# Tuning a minibinder against a Pseudomonas TnsA domain protein

The target was a TnsA endonuclease N-terminal domain-containing protein from Pseudomonas.

Target sequence: MLNREWRPEDGEPVRSFSRAHFGKHIVLFPSQKNNKQIICESRHEAAYCIYLETDKDVKSYFFQPVTAEIRLGRKKTHYTPDFFVRCHCHEDYFAEVKPSFDVCPQEYVDVLQAFETMAKKLKYGFRKVDDRQIQQKPKHFNLKTLYLRSLHTSDKQYNYFIELIRNILPLTLGELLHQPTAPPMAVVAKAILRGDIWMDLNKPLSLCTLLRIEASV

Starting binder: HRIPRYRLEVVIKGNRAIITVSDEDGDQVLRLTFERLRETFPDFESAVRNIKGAYNIVEDVVIFRN

In silico complex, binder last:
Amino acid sequence: MLNREWRPEDGEPVRSFSRAHFGKHIVLFPSQKNNKQIICESRHEAAYCIYLETDKDVKSYFFQPVTAEIRLGRKKTHYTPDFFVRCHCHEDYFAEVKPSFDVCPQEYVDVLQAFETMAKKLKYGFRKVDDRQIQQKPKHFNLKTLYLRSLHTSDKQYNYFIELIRNILPLTLGELLHQPTAPPMAVVAKAILRGDIWMDLNKPLSLCTLLRIEASV
Amino acid sequence: HRIPRYRLEVVIKGNRAIITVSDEDGDQVLRLTFERLRETFPDFESAVRNIKGAYNIVEDVVIFRN
Repeated sequence: MLNREWRPEDGEPVRSFSRAHFGKHIVLFPSQKNNKQIICESRHEAAYCIYLETDKDVKSYFFQPVTAEIRLGRKKTHYTPDFFVRCHCHEDYFAEVKPSFDVCPQEYVDVLQAFETMAKKLKYGFRKVDDRQIQQKPKHFNLKTLYLRSLHTSDKQYNYFIELIRNILPLTLGELLHQPTAPPMAVVAKAILRGDIWMDLNKPLSLCTLLRIEASV
Repeated sequence: HRIPRYRLEVVIKGNRAIITVSDEDGDQVLRLTFERLRETFPDFESAVRNIKGAYNIVEDVVIFRN
């Protein structure tokens, strides 16, 4: 579902972020955890969604969930974090996503610090997420490929094939896909993401990728 | 030794909610706006709950506006 809502609610959110951005891209991200399309405003936000979908502690997440009024001395401004993330086992947190935080206007840095202080008081985490964290190669590309291929796998299909796979691993991906009862790639991808099958995410995914059952730790 | 005392106000108008926490002097210490309340309702509920845990709320009001 495409949400046409523009975020003018603050009156002055652009003043705390003074750089104009041309060529704004709307990216429709297919979220399994939220069971809907997520409308992102950049490729960086969509890249972070891959991370959120593949993180086992993430239950659900909301894009641009809430706007906080931030006071910097006598000046008031507004800040909307990019995401709110709900977790199974750890504190829920807000995230701000940018290519880099190394060079930012001081007012923006102060706004983020004030927001983090408020969030921590309310027992929320706050994360600044940059490209070093979400575009690690080849891991990010592997996760993106696995996620997109894992869509549309039924539980019945998954349960049938996962038992067969357990009996024949370890194999390379190529060897597995050439079995007489070869599983669909969608099942293999979902198995890797769920942790039922292990691969080295620090090496490019290929037909030579080793797949195995990881021993309990 | 006196625990700080706060007022919680929630203003709801259609699908928009504004949460405001004020101190005894009437000064605002927190303001959160949910522009898509129905879509972010779990986040809204969490925020209200966490506010009540973080602040000694002695006055709590919900206001509905047209």

Every structure and binding outcome here came from computation rather than experiment.

## 1. Arg36→Gln

With Arg36→Gln in a binder loop, the first variant was predicted to bind far worse than the start. Arg36 had hydrogen-bonded to the backbone of target Phe63 and Gln64. The variant could not be placed reliably, but glutamine may have been too short to keep those bonds.

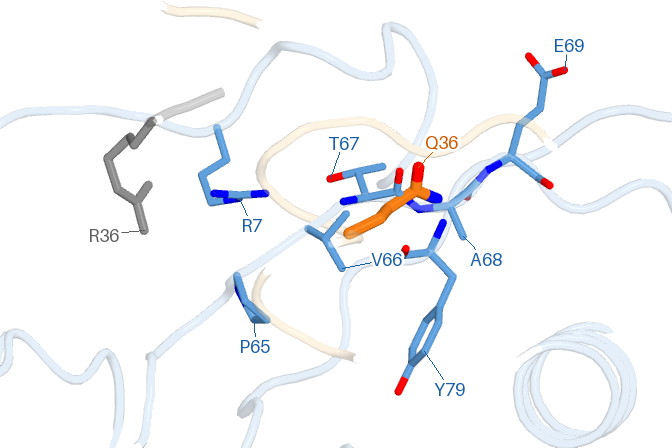
Arg36→Gln overlaid on the earlier pose near target Pro65 and Val66, with the old side chain gray, the new one orange and target residues blue. In every panel, a dashed line is a polar contact in that particular model; a bond that most other predictions lack is treated as absent in the text.

## 2. Gln28→Arg, Ile51→Gly and Ala54→Gln

Combining Gln28→Arg in a loop with Ile51→Gly and Ala54→Gln in the binder's helix was computed to be highly unfavorable. No trustworthy complex emerged. Gln28 had hydrogen-bonded to target Glu69, while Ile51 and Ala54 had rested against target Leu122 and Lys121, respectively. Glycine could have removed packing and loosened the helix, though its effect was not isolated.

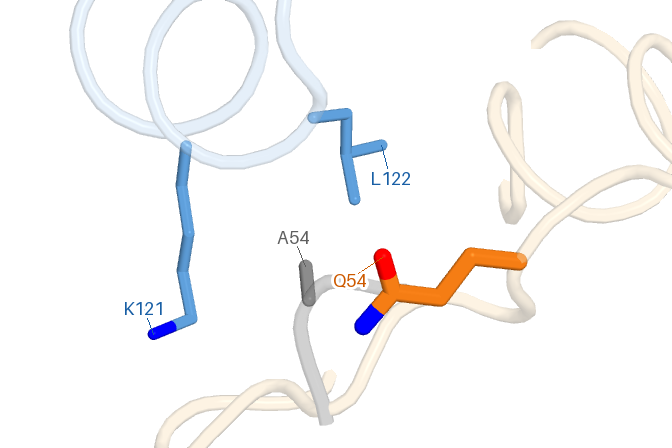
Ala54→Gln on the earlier pose, beside target Lys121 and Leu122.

## 3. Glu39→Ile

The helix change Glu39→Ile was predicted to boost binding and gave a new running best. Glutamate had only grazed target Phe62, and isoleucine made similarly faint contact with target Lys36 and Phe62. A nonpolar side chain may have suited the aromatic neighbor better than a charged one, but these contacts explained little.

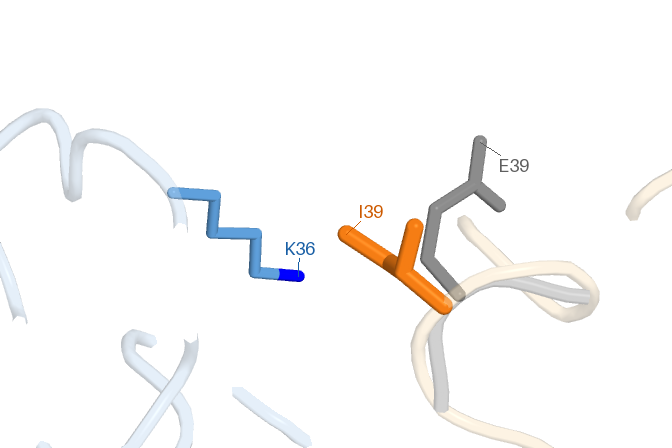
Glu39→Ile near target Lys36.

## 4. Phe34→Gln and Ala54→Leu

Pairing Phe34→Gln in the binder's third strand with Ala54→Leu in its helix had a strongly negative predicted effect, leaving the binding geometry uncertain. Phe34 had packed against target Val66, and Ala54 against target Lys121. Either lost hydrophobic contact or crowding by leucine could have been responsible.

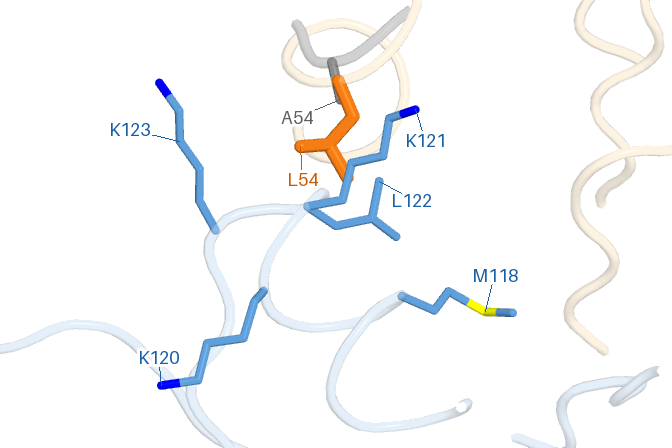
Ala54→Leu on the earlier pose, near target Met118, Lys121 and Leu122.

## 5. Gln28→Val, Phe34→Leu and Asn50→His

A variant carrying Gln28→Val, Phe34→Leu and Asn50→His underperformed badly in silico and had no dependable pose. Binder Gln28 and Phe34 had contacted target Glu69 and Val66, respectively. From the helix, Asn50 had packed against target Leu122 and hydrogen-bonded to its backbone and to target Tyr124. Histidine's ring might not have fitted that network, although blame could not be assigned to one change.

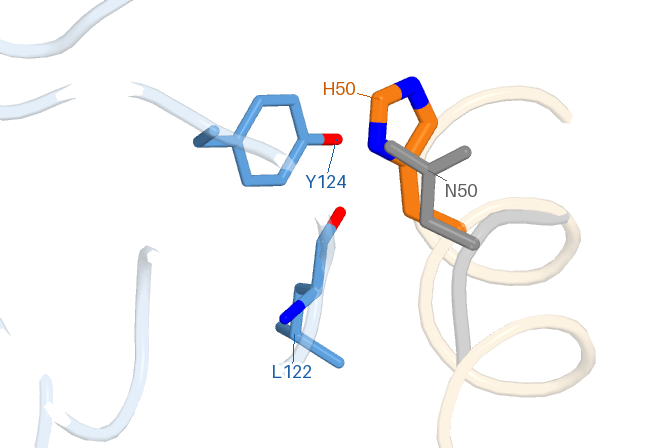
Asn50→His on the earlier pose, beside target Leu122 and Tyr124.

## 6. Phe34→Asp

On its own, Phe34→Asp was predicted to diminish binding sharply. The complex could not be modelled with confidence. Aspartate put a charge where the ring had covered target Val66, and burying it against that nonpolar side chain would probably have been costly.

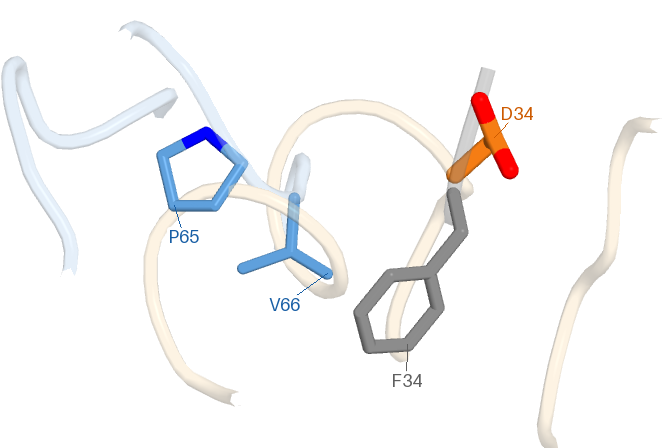
Phe34→Asp on the earlier pose, near target Pro65 and Val66.

## 7. Leu30→Val

Leu30→Val, in the third strand, was computed to be unfavorable, so variant 3 remained the running best. Leucine had sat against target Met118, which valine scarcely reached. Since both side chains were hydrophobic, length seemed the likely difference.

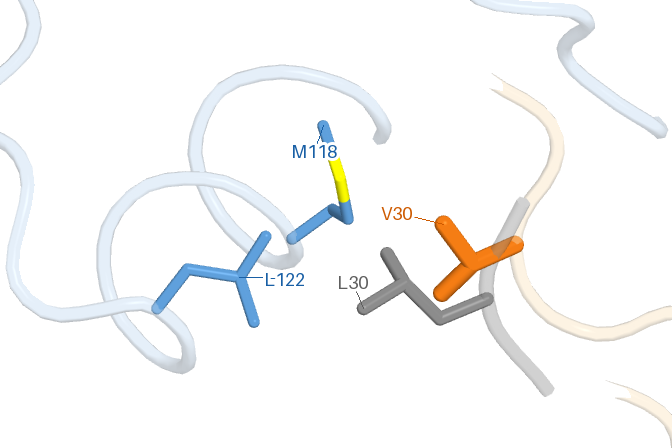
Leu30→Val near target Met118 and Leu122.

## 8. Gln28→Val and Ile39→Ser

With Gln28→Val and Ile39→Ser, the design was predicted to bind far better and became the running best. Ser39 settled against target Phe62, which isoleucine had only brushed. Val28 gave up the hydrogen bond to target Glu69, while binder Arg31 gained a salt bridge to that residue. Removing glutamine may have freed Glu69 for a charged partner, but neither change could be credited alone.

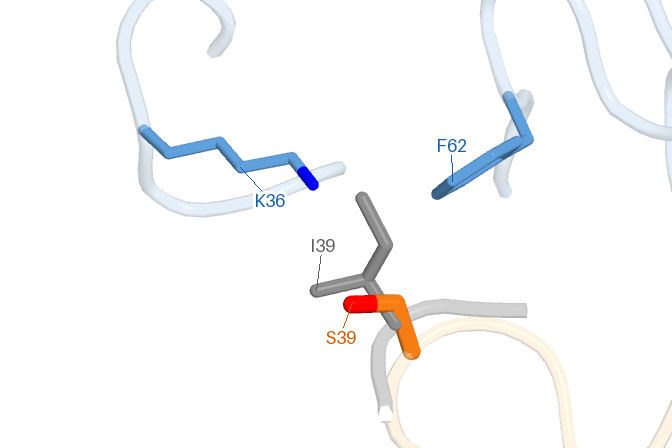
Ile39→Ser near target Lys36 and Phe62.

## 9. Arg36→Tyr and Asn50→Phe

The predicted effect of Arg36→Tyr with Asn50→Phe was strongly negative, and no convincing arrangement was found. In the running best, Arg36 leaned on target Phe62 as well as bonding to the neighboring backbone, and Asn50 linked target Leu122 and Tyr124. Phenylalanine lacked asparagine's hydrogen-bonding groups, and tyrosine was probably a poor substitute for arginine's flexible reach.

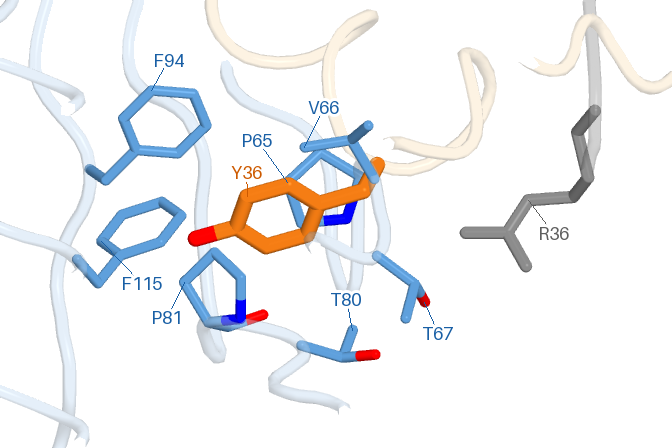
Arg36→Tyr on the earlier pose, near target Pro65, Val66 and Thr67.

## 10. Leu32→Arg, Phe34→Gln and Asp43→Ser

Together, Leu32→Arg, Phe34→Gln and Asp43→Ser were predicted to diminish binding greatly, with no reliable placement on the target. Leu32 had covered target Val66 and Ala68, with Phe34 also on Val66. In the helix, Asp43 had touched target Phe84 and formed a salt bridge with target Arg86. The changes plausibly disrupted both the hydrophobic patch and the charge pair.

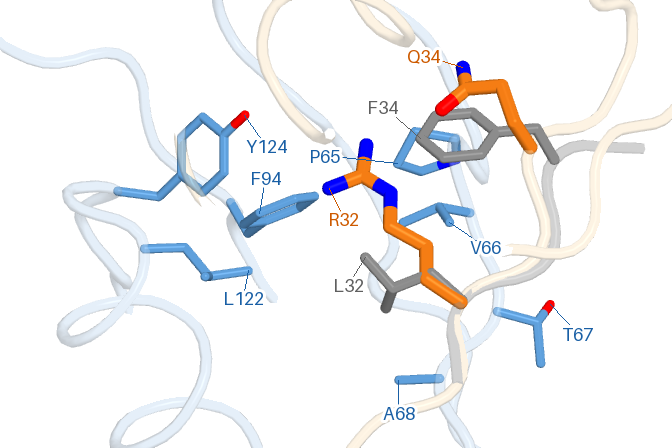
Leu32→Arg and Phe34→Gln on the earlier pose, near target Val66, Ala68 and Phe94.

## 11. Phe34→Trp, Ser39→Ile and Ser46→Trp

The variant with Phe34→Trp, Ser39→Ile and Ser46→Trp underperformed the running best in silico. Trp34 still packed against target Val66, but Ile39 again only skimmed target Lys36 and Phe62. In the helix, Trp46 traded serine's hydrogen bond with target Tyr124 for contact with target Arg86.

Binder Ala47 also lost its backbone bond to Tyr124, binder Arg36 came off Phe62, and binder Arg31 approached the like-charged target Lys76. Weaker anchoring at Tyr124 was one possible cause.

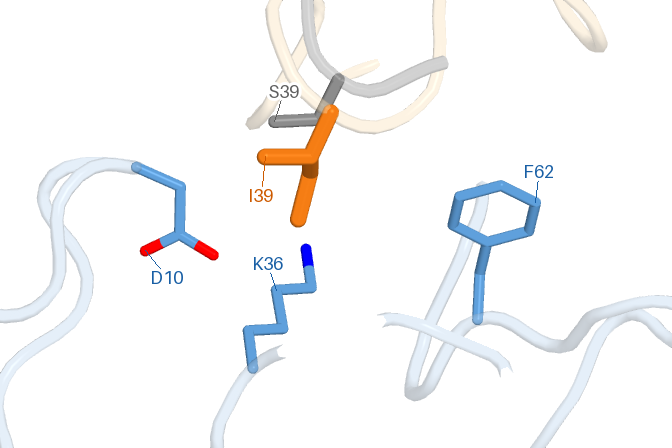
Ser39→Ile near target Asp10, Lys36 and Phe62.

## 12. Arg36→Asp, Thr40→Asp and Asp60→Phe

Arg36→Asp, Thr40→Asp and Asp60→Phe were jointly computed to be very unfavorable, and the binder's position was left unresolved. Arg36 and the helix residue Thr40 had both lain against target Phe62, whereas Asp60, in the fourth strand, had no consistent target contact. Aspartates likely suited that aromatic surface poorly, and Asp36 could not have donated arginine's side-chain hydrogen bonds.

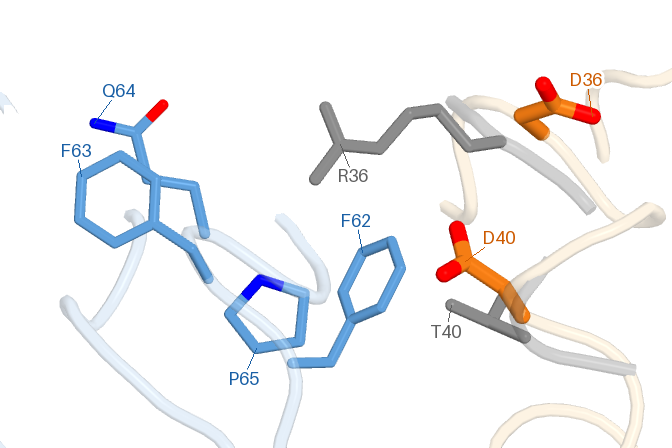
Arg36→Asp and Thr40→Asp on the earlier pose, beside target Phe62, Phe63, Gln64 and Pro65.

## 13. Thr33→Leu, Asp43→Phe and Ala47→Phe

Introducing Thr33→Leu, Asp43→Phe and Ala47→Phe had a positive predicted effect, and this variant became the running best. Leu33 kept the backbone hydrogen bond to target Thr67. Phe43 gave up the salt bridge to target Arg86 but spread across target Phe62, Pro65, Val66, Phe84 and Phe94. Phe47 retained its backbone bond to target Tyr124 and added packing against target Phe94, Met118, Leu122 and Tyr124.

The binder shifted, taking its Arg36 and Ser39 off target Phe62 and bringing its Arg31 near target Lys76. Broader hydrophobic coverage presumably outweighed those costs, though the changes were not tested separately.

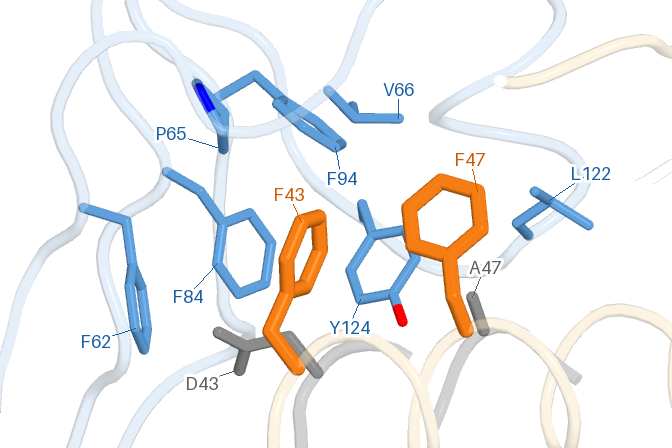
Asp43→Phe and Ala47→Phe among target Phe62, Phe84, Phe94, Leu122 and Tyr124.

## 14. Tyr55→Asp

After the loop change Tyr55→Asp, the design was predicted to bind far worse. Tyrosine had lain against target Lys121, whereas aspartate found no lasting partner. As the pose moved, binder Ser46 lost its hydrogen bond to target Tyr124, and binder Asn50 and Ala54 stopped packing against target Leu122 and Lys121. The ring apparently steadied this end of the interface in a way that a charge opposite to lysine's could not.

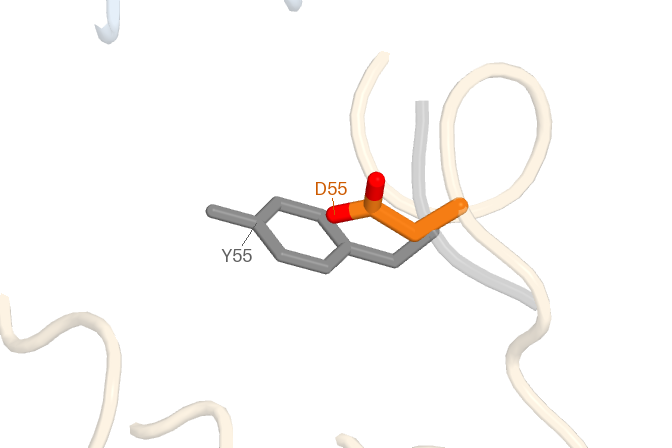
Tyr55→Asp, with the old binder overlaid on the new pose.

## 15. Phe34→Leu, Arg38→Glu and Phe43→Val

The combination of Phe34→Leu, Arg38→Glu and Phe43→Val was computed to be roughly neutral and was not kept. Leu34 maintained contact with target Val66, and helix position 38 had no steady target partner before or after. Val43 held target Phe62, Pro65 and Phe84 but lost Val66 and Phe94.

Neighbors may have compensated: binder Phe47 exchanged target Met118 for Val66, binder Pro42 replaced Thr40 against target Phe62, and binder Ser46 gained a backbone bond to target Tyr124.

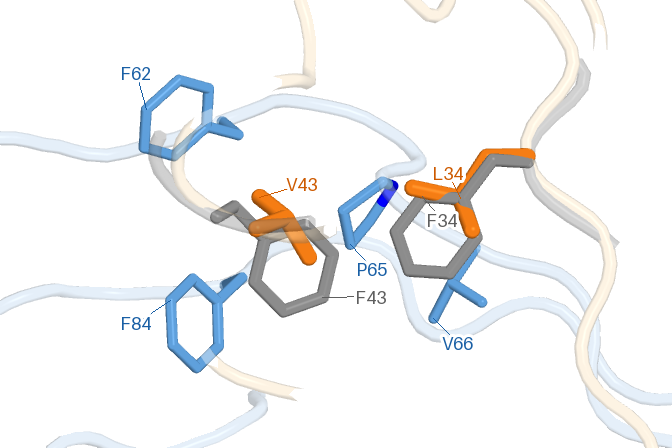
Phe43→Val and Phe34→Leu near target Phe62, Pro65, Val66 and Phe84, with the old binder overlaid on the new pose.

## What this target wants from a binder

Variant 13 ranked best overall and was predicted to bind far better than the start. It carried Gln28→Val, Thr33→Leu, Glu39→Ser, Asp43→Phe and Ala47→Phe.

Final binder: HRIPRYRLEVVIKGNRAIITVSDEDGDVVLRLLFERLRSTFPFFESFVRNIKGAYNIVEDVVIFRN

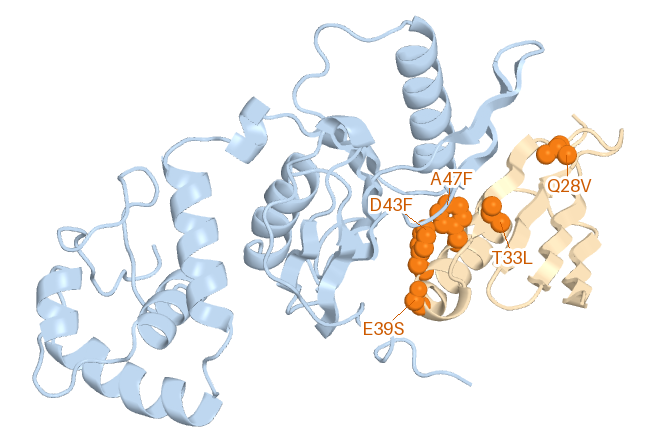
The final complex, with the target pale blue, the binder pale orange and side chains differing from the start as orange spheres.

The predictions favored a binder strand whose backbone paired with target Glu69 and Thr67 through positions 31 and 33, with Arg31 adding a salt bridge. Its other contacts were hydrophobic: Leu30 long enough to reach target Met118, and Leu32 and Phe34 over target Val66. Leucine at 34 was tolerated in one combination.

Along the binder's helix, they favored Phe43 and Phe47 together on the target's aromatic patch, Ser46 and Asn50 hydrogen-bonding to target Tyr124, and nonpolar Ile51 and Ala54 against target Leu122 and Lys121. Small Ser39 did well when paired with Val28. In the binder's loops, single changes supported a long hydrogen-bond donor at 36 and an aromatic ring at 55.

The clearest things to avoid were aspartate at binder positions 34 and 55 and the shorter replacements for Leu30 and Arg36. Glycine at 51, arginine at 32 and rings at 46 or 50 were also disfavored, but were tried only alongside other changes.